A nanobody against a galactokinase N-terminal domain

The surface this nanobody covers is made of two helical stretches and nearby loops, where acidic side chains lie among polar and hydrophobic ones. It belongs to a galactokinase N-terminal domain-containing protein from Catenibacterium. Every structure and binding change described here comes from a computational model, and none has been observed experimentally.

Target sequence: MKASEVLQRLSSGEMIPLLRGIYSENIDEQVLRYKEAIQSFMDYYGDQDIMIFSVPGKCEIGGNHTDHQQGRVLASAIQLDSIGIVGKQDRYVKVIYNELNINEIDTENIKYNEAKKGTMESLINGVLFGLNQKNYHIGGFNAYIQCDIPRNVGLGSSANFNIMIGTIINYLFEYP

Starting nanobody, the initial lead: EVQLVESGGGLVQAGGSLRLSCVASGIDVEKDRLAWYRQPPGNERDWVATIRGKILTYADSVKGRFTVSRDNAKNTLYLQMNSLEPEDTATYYCWDLNDLIWGQGTLVTVSS

Computed backbone of the complex, before any changes:
Amino acid sequence: MKASEVLQRLSSGEMIPLLRGIYSENIDEQVLRYKEAIQSFMDYYGDQDIMIFSVPGKCEIGGNHTDHQQGRVLASAIQLDSIGIVGKQDRYVKVIYNELNINEIDTENIKYNEAKKGTMESLINGVLFGLNQKNYHIGGFNAYIQCDIPRNVGLGSSANFNIMIGTIINYLFEYP
Amino acid sequence: EVQLVESGGGLVQAGGSLRLSCVASGIDVEKDRLAWYRQPPGNERDWVATIRGKILTYADSVKGRFTVSRDNAKNTLYLQMNSLEPEDTATYYCWDLNDLIWGQGTLVTVSS
């Protein structure tokens, strides 16, 4: 489905039931947030077929015995997420993260650079390099990622970003 | 009330040039996300270009031949089309991505 078509369906309210399956409250704010993310994708990548991913900040399922503080912090973390607007392309991985342009990666020339360890580029390269060493086919994609996970809320932004990138790649290329 | 009115379409020979205009009212072309689309005869609308602030993005099929610009004083968006090819034949539309409003379109015909 084209990004422009998804925008129209969000504006018509057609996507509200889907968003209620993900978010417990503030659905109107989520509609606006998703629209802005798709518009931002189109600013950088134009109108193309897209997929939408949501990766929550943290979910502490096994820690119920430590919930002597009513668990409100855990519930808040569950409703905070990163969203990814993603379109396929053949060769390059292009990522915008919270309006920050990450250096593009040529999937036909994947190299892991130890000197860039700790950068978002190196995280993406690490995932792609690992898959390439396992002889999995790797293609490119265009992604706009918006992370709303604040500091000190469970899963850190780096780990969430890795999960987002892994989820995108696994879905697009259908690895076992 | 948001309105977008395209003009400047017409018949042109291959290799020629044409400039389209989109006059806007009810929005500010400097601030809004605006795009050019085209619909070839019997086909769906295809994205051509997007402008937001200083960000300009073009479809691969038109890069280097088409240029988007705007005149903020006239509240007008332009599409300069150079090196036109018969496959550029289409009705061209201006679209406001913020309000999801389309213009009525202007026909461009490129003869070989």
């Amino acid at each position: 489905m084209k990004a422009s078509e998804v925008l129209q369906r969000l504006s018509s309210g057609e996507m509200i039931p889907l968003l209620r399956g993900i978010y417990s409250e503030n659905i109107d704010e989520q509609v606006l947030r998703y629209k802005e993310a798709i518009q931002s994708f189109m600013d950088y990548y134009g109108d193309q077929d897209i997929m939408i991913f949501s990766v929550p900040g943290k979910c502490e399922i096994g820690g119920n015995h430590t919930d002597h503080q009513q668990g409100r912090v855990l519930a808040s973390a569950i409703q905070l997420d990163s969203i990814g607007i993603v379109g396929k392309q053949d060769r390059y991985v292009k990522v915008i993260y919270n309006e920050l342009n990450i250096n593009e990666i040529d999937t036909e020339n994947i190299k892991y650079n130890e000197a860039k360890k700790g950068t978002m580029e190196s995280l993406i390269n690490g995932v792609l390099f690992g898959l390439n060493q396992k002889n999995y086919h790797i293609g490119g994609f265009n992604a706009y990622i918006q992370c709303d996970i604040p500091r000190n809320v469970g899963l850190g932004s780096s780990a969430n970003f890795n999960i987002m990138i892994g989820t995108i790649i696994n879905y697009l290329f259908e690895y076992p | 009330e948001v309105q977008l009115v395209e003009s400047g379409g017409g018949l042109v020979q291959a290799g020629g040039s044409l400039r389209l205009s989109c006059v806007a009212s009810g929005i500010d072309v400097e601030k809004d996300r605006l795009a050019w689309y085209r619909q070839p005869p019997g086909n769906e609308r295809d994205w051509v270009a997007t402008i937001r602030g200083k960000i300009l993005t073009y479809a691969d099929s038109v890069k280097g031949r088409f240029t988007v610009s705007r005149d903020n004083a006239k509240n007008t968006l332009y599409l300069q089309m150079n090196s036109l090819e018969p496959e550029d034949t289409a009705t061209y539309y201006c679209w406001d991505l913020n309000d999801l409003i389309w213009g009525q379109g202007t026909l461009v015909t490129v003869s070989s």

Residues are numbered sequentially along each chain, without an antibody numbering scheme. Each design makes one or two swaps in the nanobody and is compared with the current lead.

Design 1. I55R changes a CDR2 isoleucine that rests against target Y44. The swap is predicted to be strongly deleterious, and the model finds no convincing way to dock the variant. A long, charged side chain is probably a poor substitute for a compact hydrophobic one beside an aromatic ring.

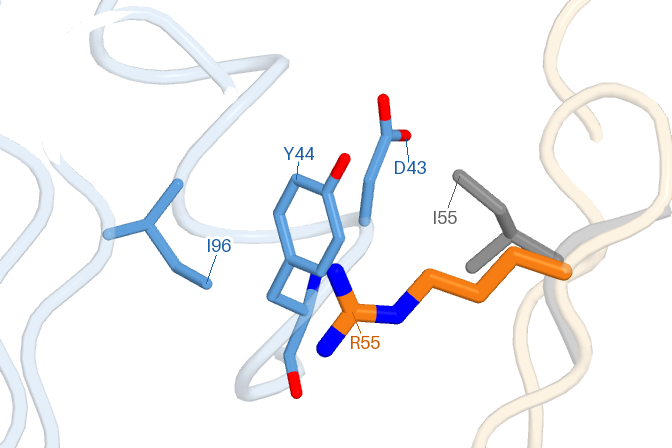
I55R overlaid on the earlier pose near target D43, Y44 and I96, with the old side chain gray, the new one orange and target residues blue. In every panel, a dashed line is a polar contact in that particular model; only those that persist from model to model count as bonds in the text.

Design 2. I55W+L97W introduces two tryptophans. I55 touches target Y44, while L97, in CDR3, lies against target M42 and hydrogen-bonds to target Q39 through its backbone. By the model, this design is far less likely to bind. No reliable complex emerges. Either bulky ring could crowd the interface, but their effects cannot be separated.

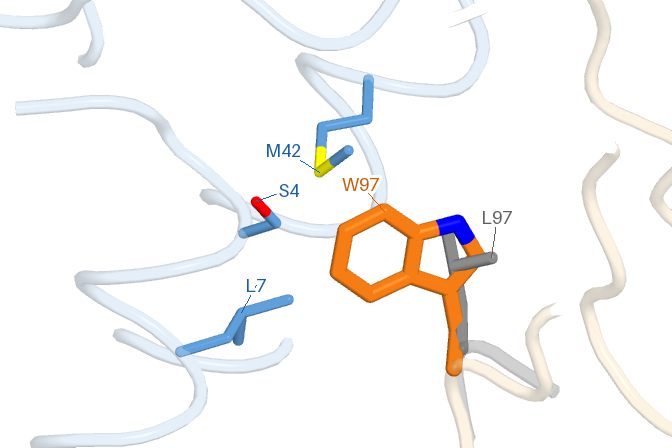
L97W with target S4, L7 and M42.

Design 3. R52K replaces a CDR2 arginine that presses against target D43 and forms salt bridges with target D43 and E99. The change is predicted to be neutral, and the current lead stays. Lysine still touches D43, but both bridges disappear, as does one between nanobody R33 and target E36. These bridges seem dispensable, perhaps because a long, positive side chain still complements the acidic surroundings.

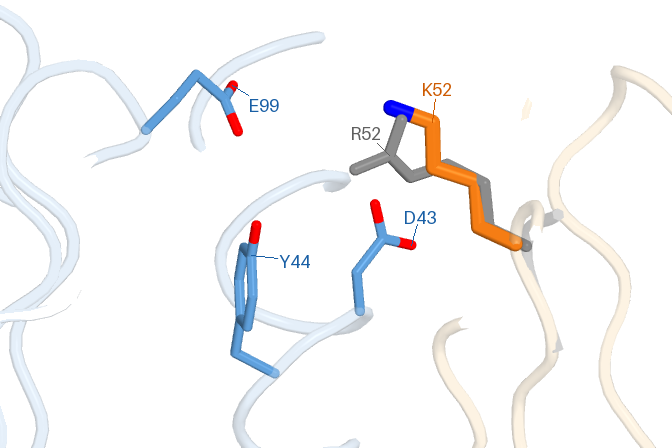
R52K with target D43, Y44 and E99.

Design 4. K54E reverses the charge of a CDR2 residue that has no lasting contact with the target. The calculation favors it, and it becomes the current lead. E54 also stays clear of the target, although nanobody R33 gains a hydrogen bond to target S40. The benefit may be indirect, through a small adjustment in how the loops sit.

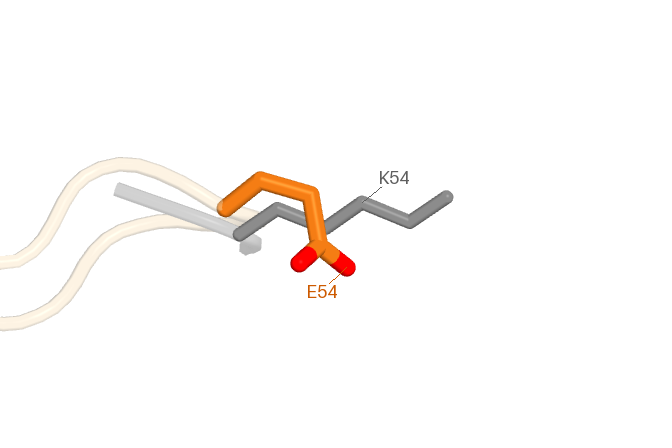
K54E, with no target residue near enough to draw.

Design 5. T50V alters a CDR2 threonine that only grazes target M42 and D43. The result is computed to be highly unfavorable, with no dependable pose. Such light contacts do not explain the loss. Valine has nearly the same shape but lacks the hydroxyl, which may support the loop or suit the polar surroundings.

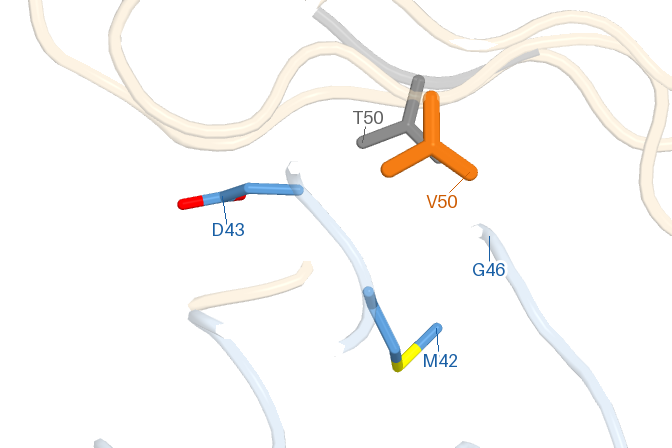
T50V overlaid on the earlier pose, with target M42, D43 and G46.

Design 6. T57L replaces a CDR2 threonine that hydrogen-bonds to the backbone of target D43 and leans on target Y45. A very harmful effect is predicted, and the model cannot place the nanobody with confidence. Leucine has no hydroxyl to offer the backbone, and it may be too large for so close an approach.

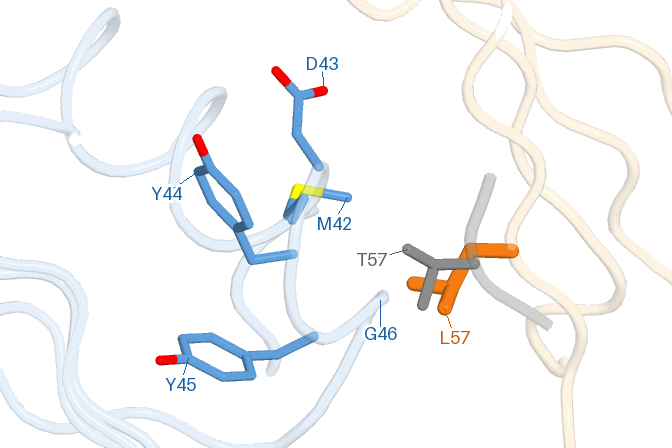
T57L beside the target stretch from M42 to G46.

Design 7. R33Y changes a CDR1 arginine with many partners on the target: it forms salt bridges with E36 and D43, hydrogen-bonds to S40 and lies along Q39 and D43. The calculation strongly disfavors the swap and yields no trustworthy pose. A rigid phenol ring presumably cannot reproduce the way arginine's guanidinium group engages several oxygen atoms at once.

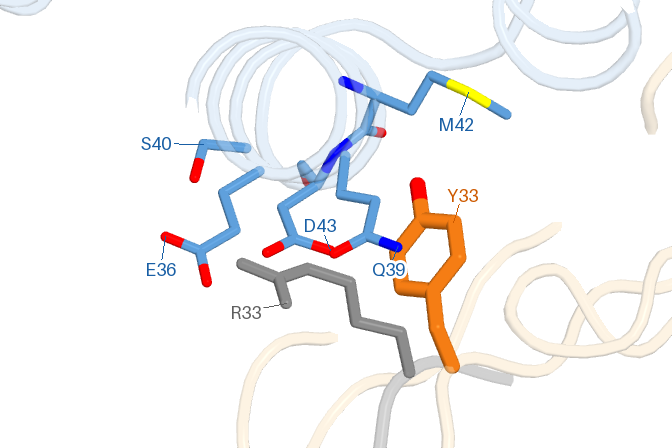
R33Y with target E36, Q39, S40, M42 and D43.

Design 8. L100M varies a CDR3 leucine nestled against target L7 and Q8. This design is less likely to bind, according to the model. Methionine touches the same two residues, so the contacts alone do not account for the drop. Leucine's branched, less flexible shape may simply fit better.

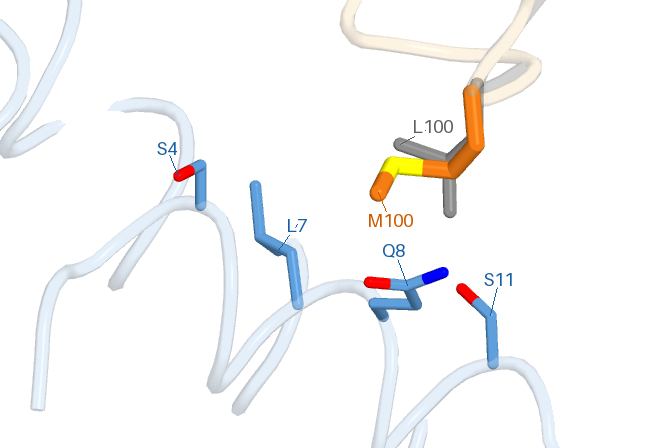
L100M with target S4, L7, Q8 and S11.

Design 9. R33L puts a hydrophobic residue in place of the arginine that engages target E36, Q39, S40 and D43. It is predicted to be deleterious. The nanobody adopts a different pose, with L33 against target I22. The shift suggests that the arginine's polar network helps set where the nanobody docks.

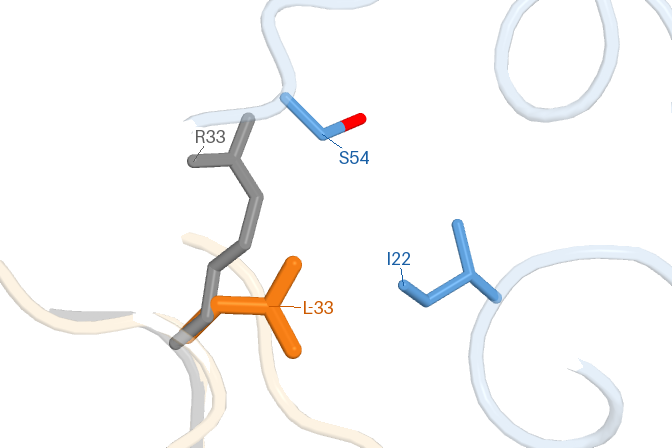
R33L with the old and new binders superposed, near target I22 and S54.

Design 10. E54K+N98D restores lysine at position 54, which has no steady target partner, and makes an acid of a CDR3 asparagine that just brushes target Q39. The pair is computed to be very unfavorable, and no credible complex forms. Since the starting nanobody docks with K54 and differs from this design only at position 98, N98D probably contributes much of the loss. Its negative charge may be unwelcome near the acidic helix.

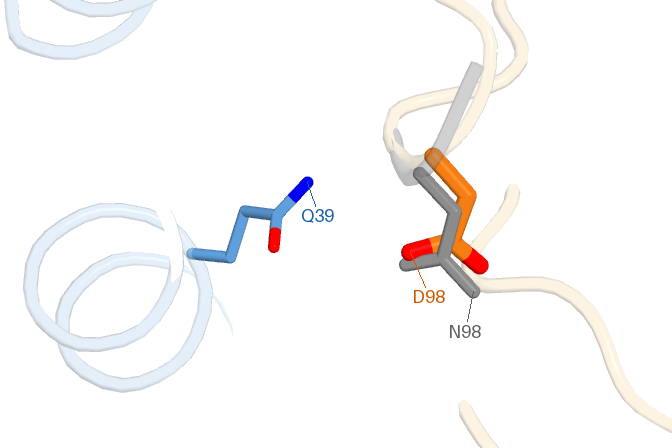
N98D with target Q39.

Design 11. R33K keeps a positive charge at the position that bridges target E36 and D43 and also contacts Q39 and S40. The model makes binding far less likely and settles on no firm pose. Charge alone appears insufficient here: lysine is shorter and lacks arginine's broad array of hydrogen-bond donors.

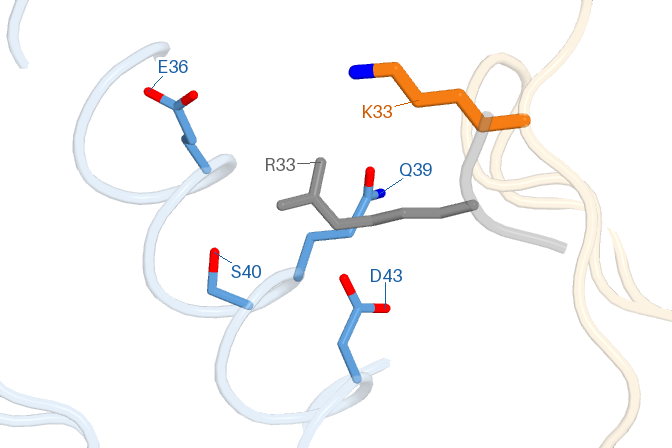
R33K with target E36, Q39, S40 and D43.

Design 12. R52L removes the charge from the arginine paired with target D43 and E99. This is predicted to be severely harmful, leaving the docking uncertain. Given that lysine is tolerated without the salt bridges, the likely requirement is a long, positive side chain near these acids.

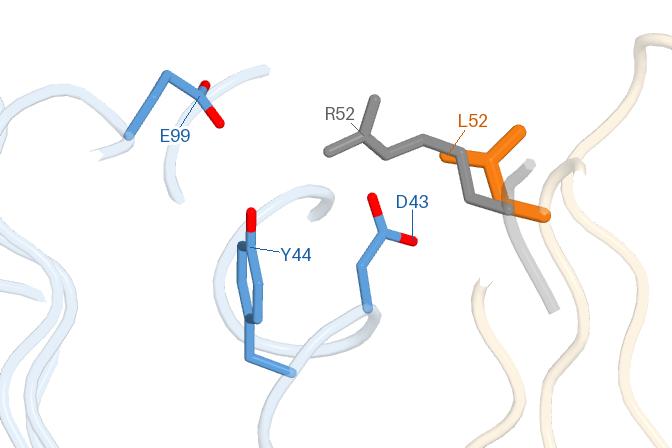
R52L with target D43, Y44 and E99.

Design 13. I55T shrinks the isoleucine that, in the current lead, touches both D43 and Y44 of the target. The swap is heavily disfavored by the calculation, which offers no reliable pose. Threonine keeps the branching but is smaller and polar. Together with I55R, this suggests that the position needs a well-fitted hydrophobic surface.

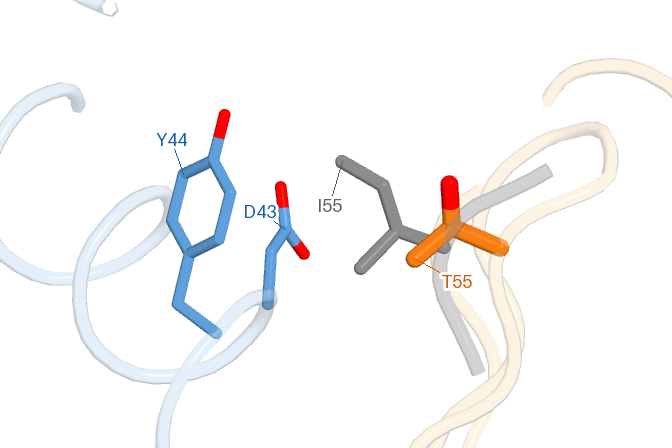
I55T with target D43 and Y44.

Design 14. D28T+D99N neutralizes two aspartates, in CDR1 and CDR3 respectively, neither in steady contact with the target. The pair is predicted to be beneficial and is carried forward with K54E as the current lead. Neither new residue makes a lasting contact, and neither can be credited alone. Weaker repulsion from the acidic surface is possible, but K54E adds negative charge and is also favored, so net charge cannot be the whole explanation.

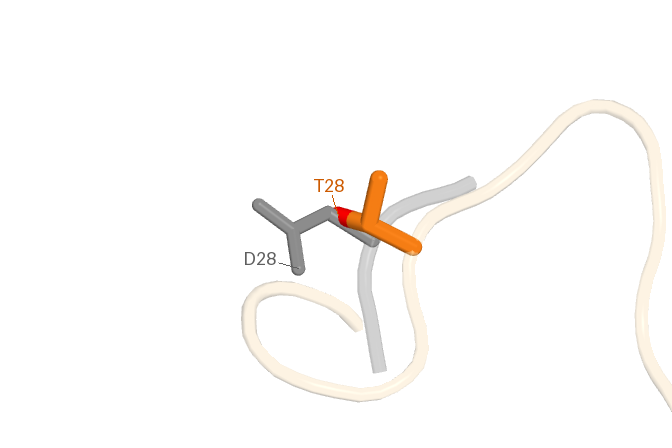
D28T, with no target residue within drawing range.

Design 15. L97M changes the CDR3 leucine that lies on target M42 and makes a backbone hydrogen bond to target Q39. The swap is computed to be favorable, giving a new current lead. M97 keeps both interactions and now also rests against target L7 and Q39, while nanobody W95 gains contact with target M42. The longer, flexible chain probably fills the space between the two helical stretches more completely.

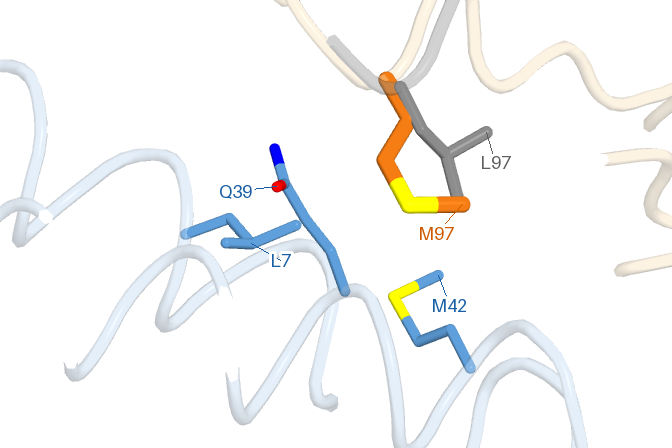
L97M with target L7, Q39 and M42.

Design 15 is the best overall, carrying D28T+K54E+L97M+D99N. It is predicted to be far more likely to bind than the starting nanobody, although confidence in its modelled interface is only moderate.

Final nanobody: EVQLVESGGGLVQAGGSLRLSCVASGITVEKDRLAWYRQPPGNERDWVATIRGEILTYADSVKGRFTVSRDNAKNTLYLQMNSLEPEDTATYYCWDMNNLIWGQGTLVTVSS

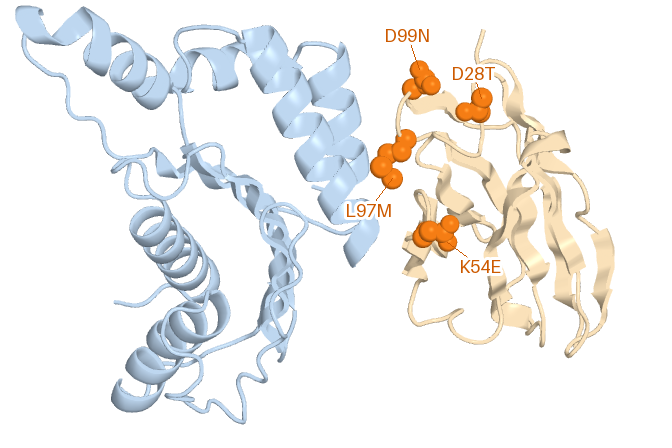
The final complex, with the target pale blue, the nanobody pale orange and side chains that differ from the start as orange spheres.

Against this target, the predictions favor a binder organized around the acidic helix bearing E36 and D43. Nanobody position 33 calls for arginine, with lysine, leucine and tyrosine all disfavored, whereas position 52 accepts arginine or lysine but not leucine. Nearby, the model prefers isoleucine at 55 against target Y44, and threonine at both 50 and 57, the latter bonding to the target backbone. Framework Y37 and W47 cover target D47 throughout the successive leads as far as the first and last show, but neither is tested by a swap.

On the target patch formed by S4, L7, Q8 and M42, the calculation favors closely fitted hydrophobic side chains: methionine at nanobody position 97 and leucine at 100, alongside the untested W95. Away from direct contact, it prefers glutamate at 54 and the pairing of T28 with N99. It argues against an acid at 98, a charged or small polar residue at 55, and tryptophans at 55 and 97 together.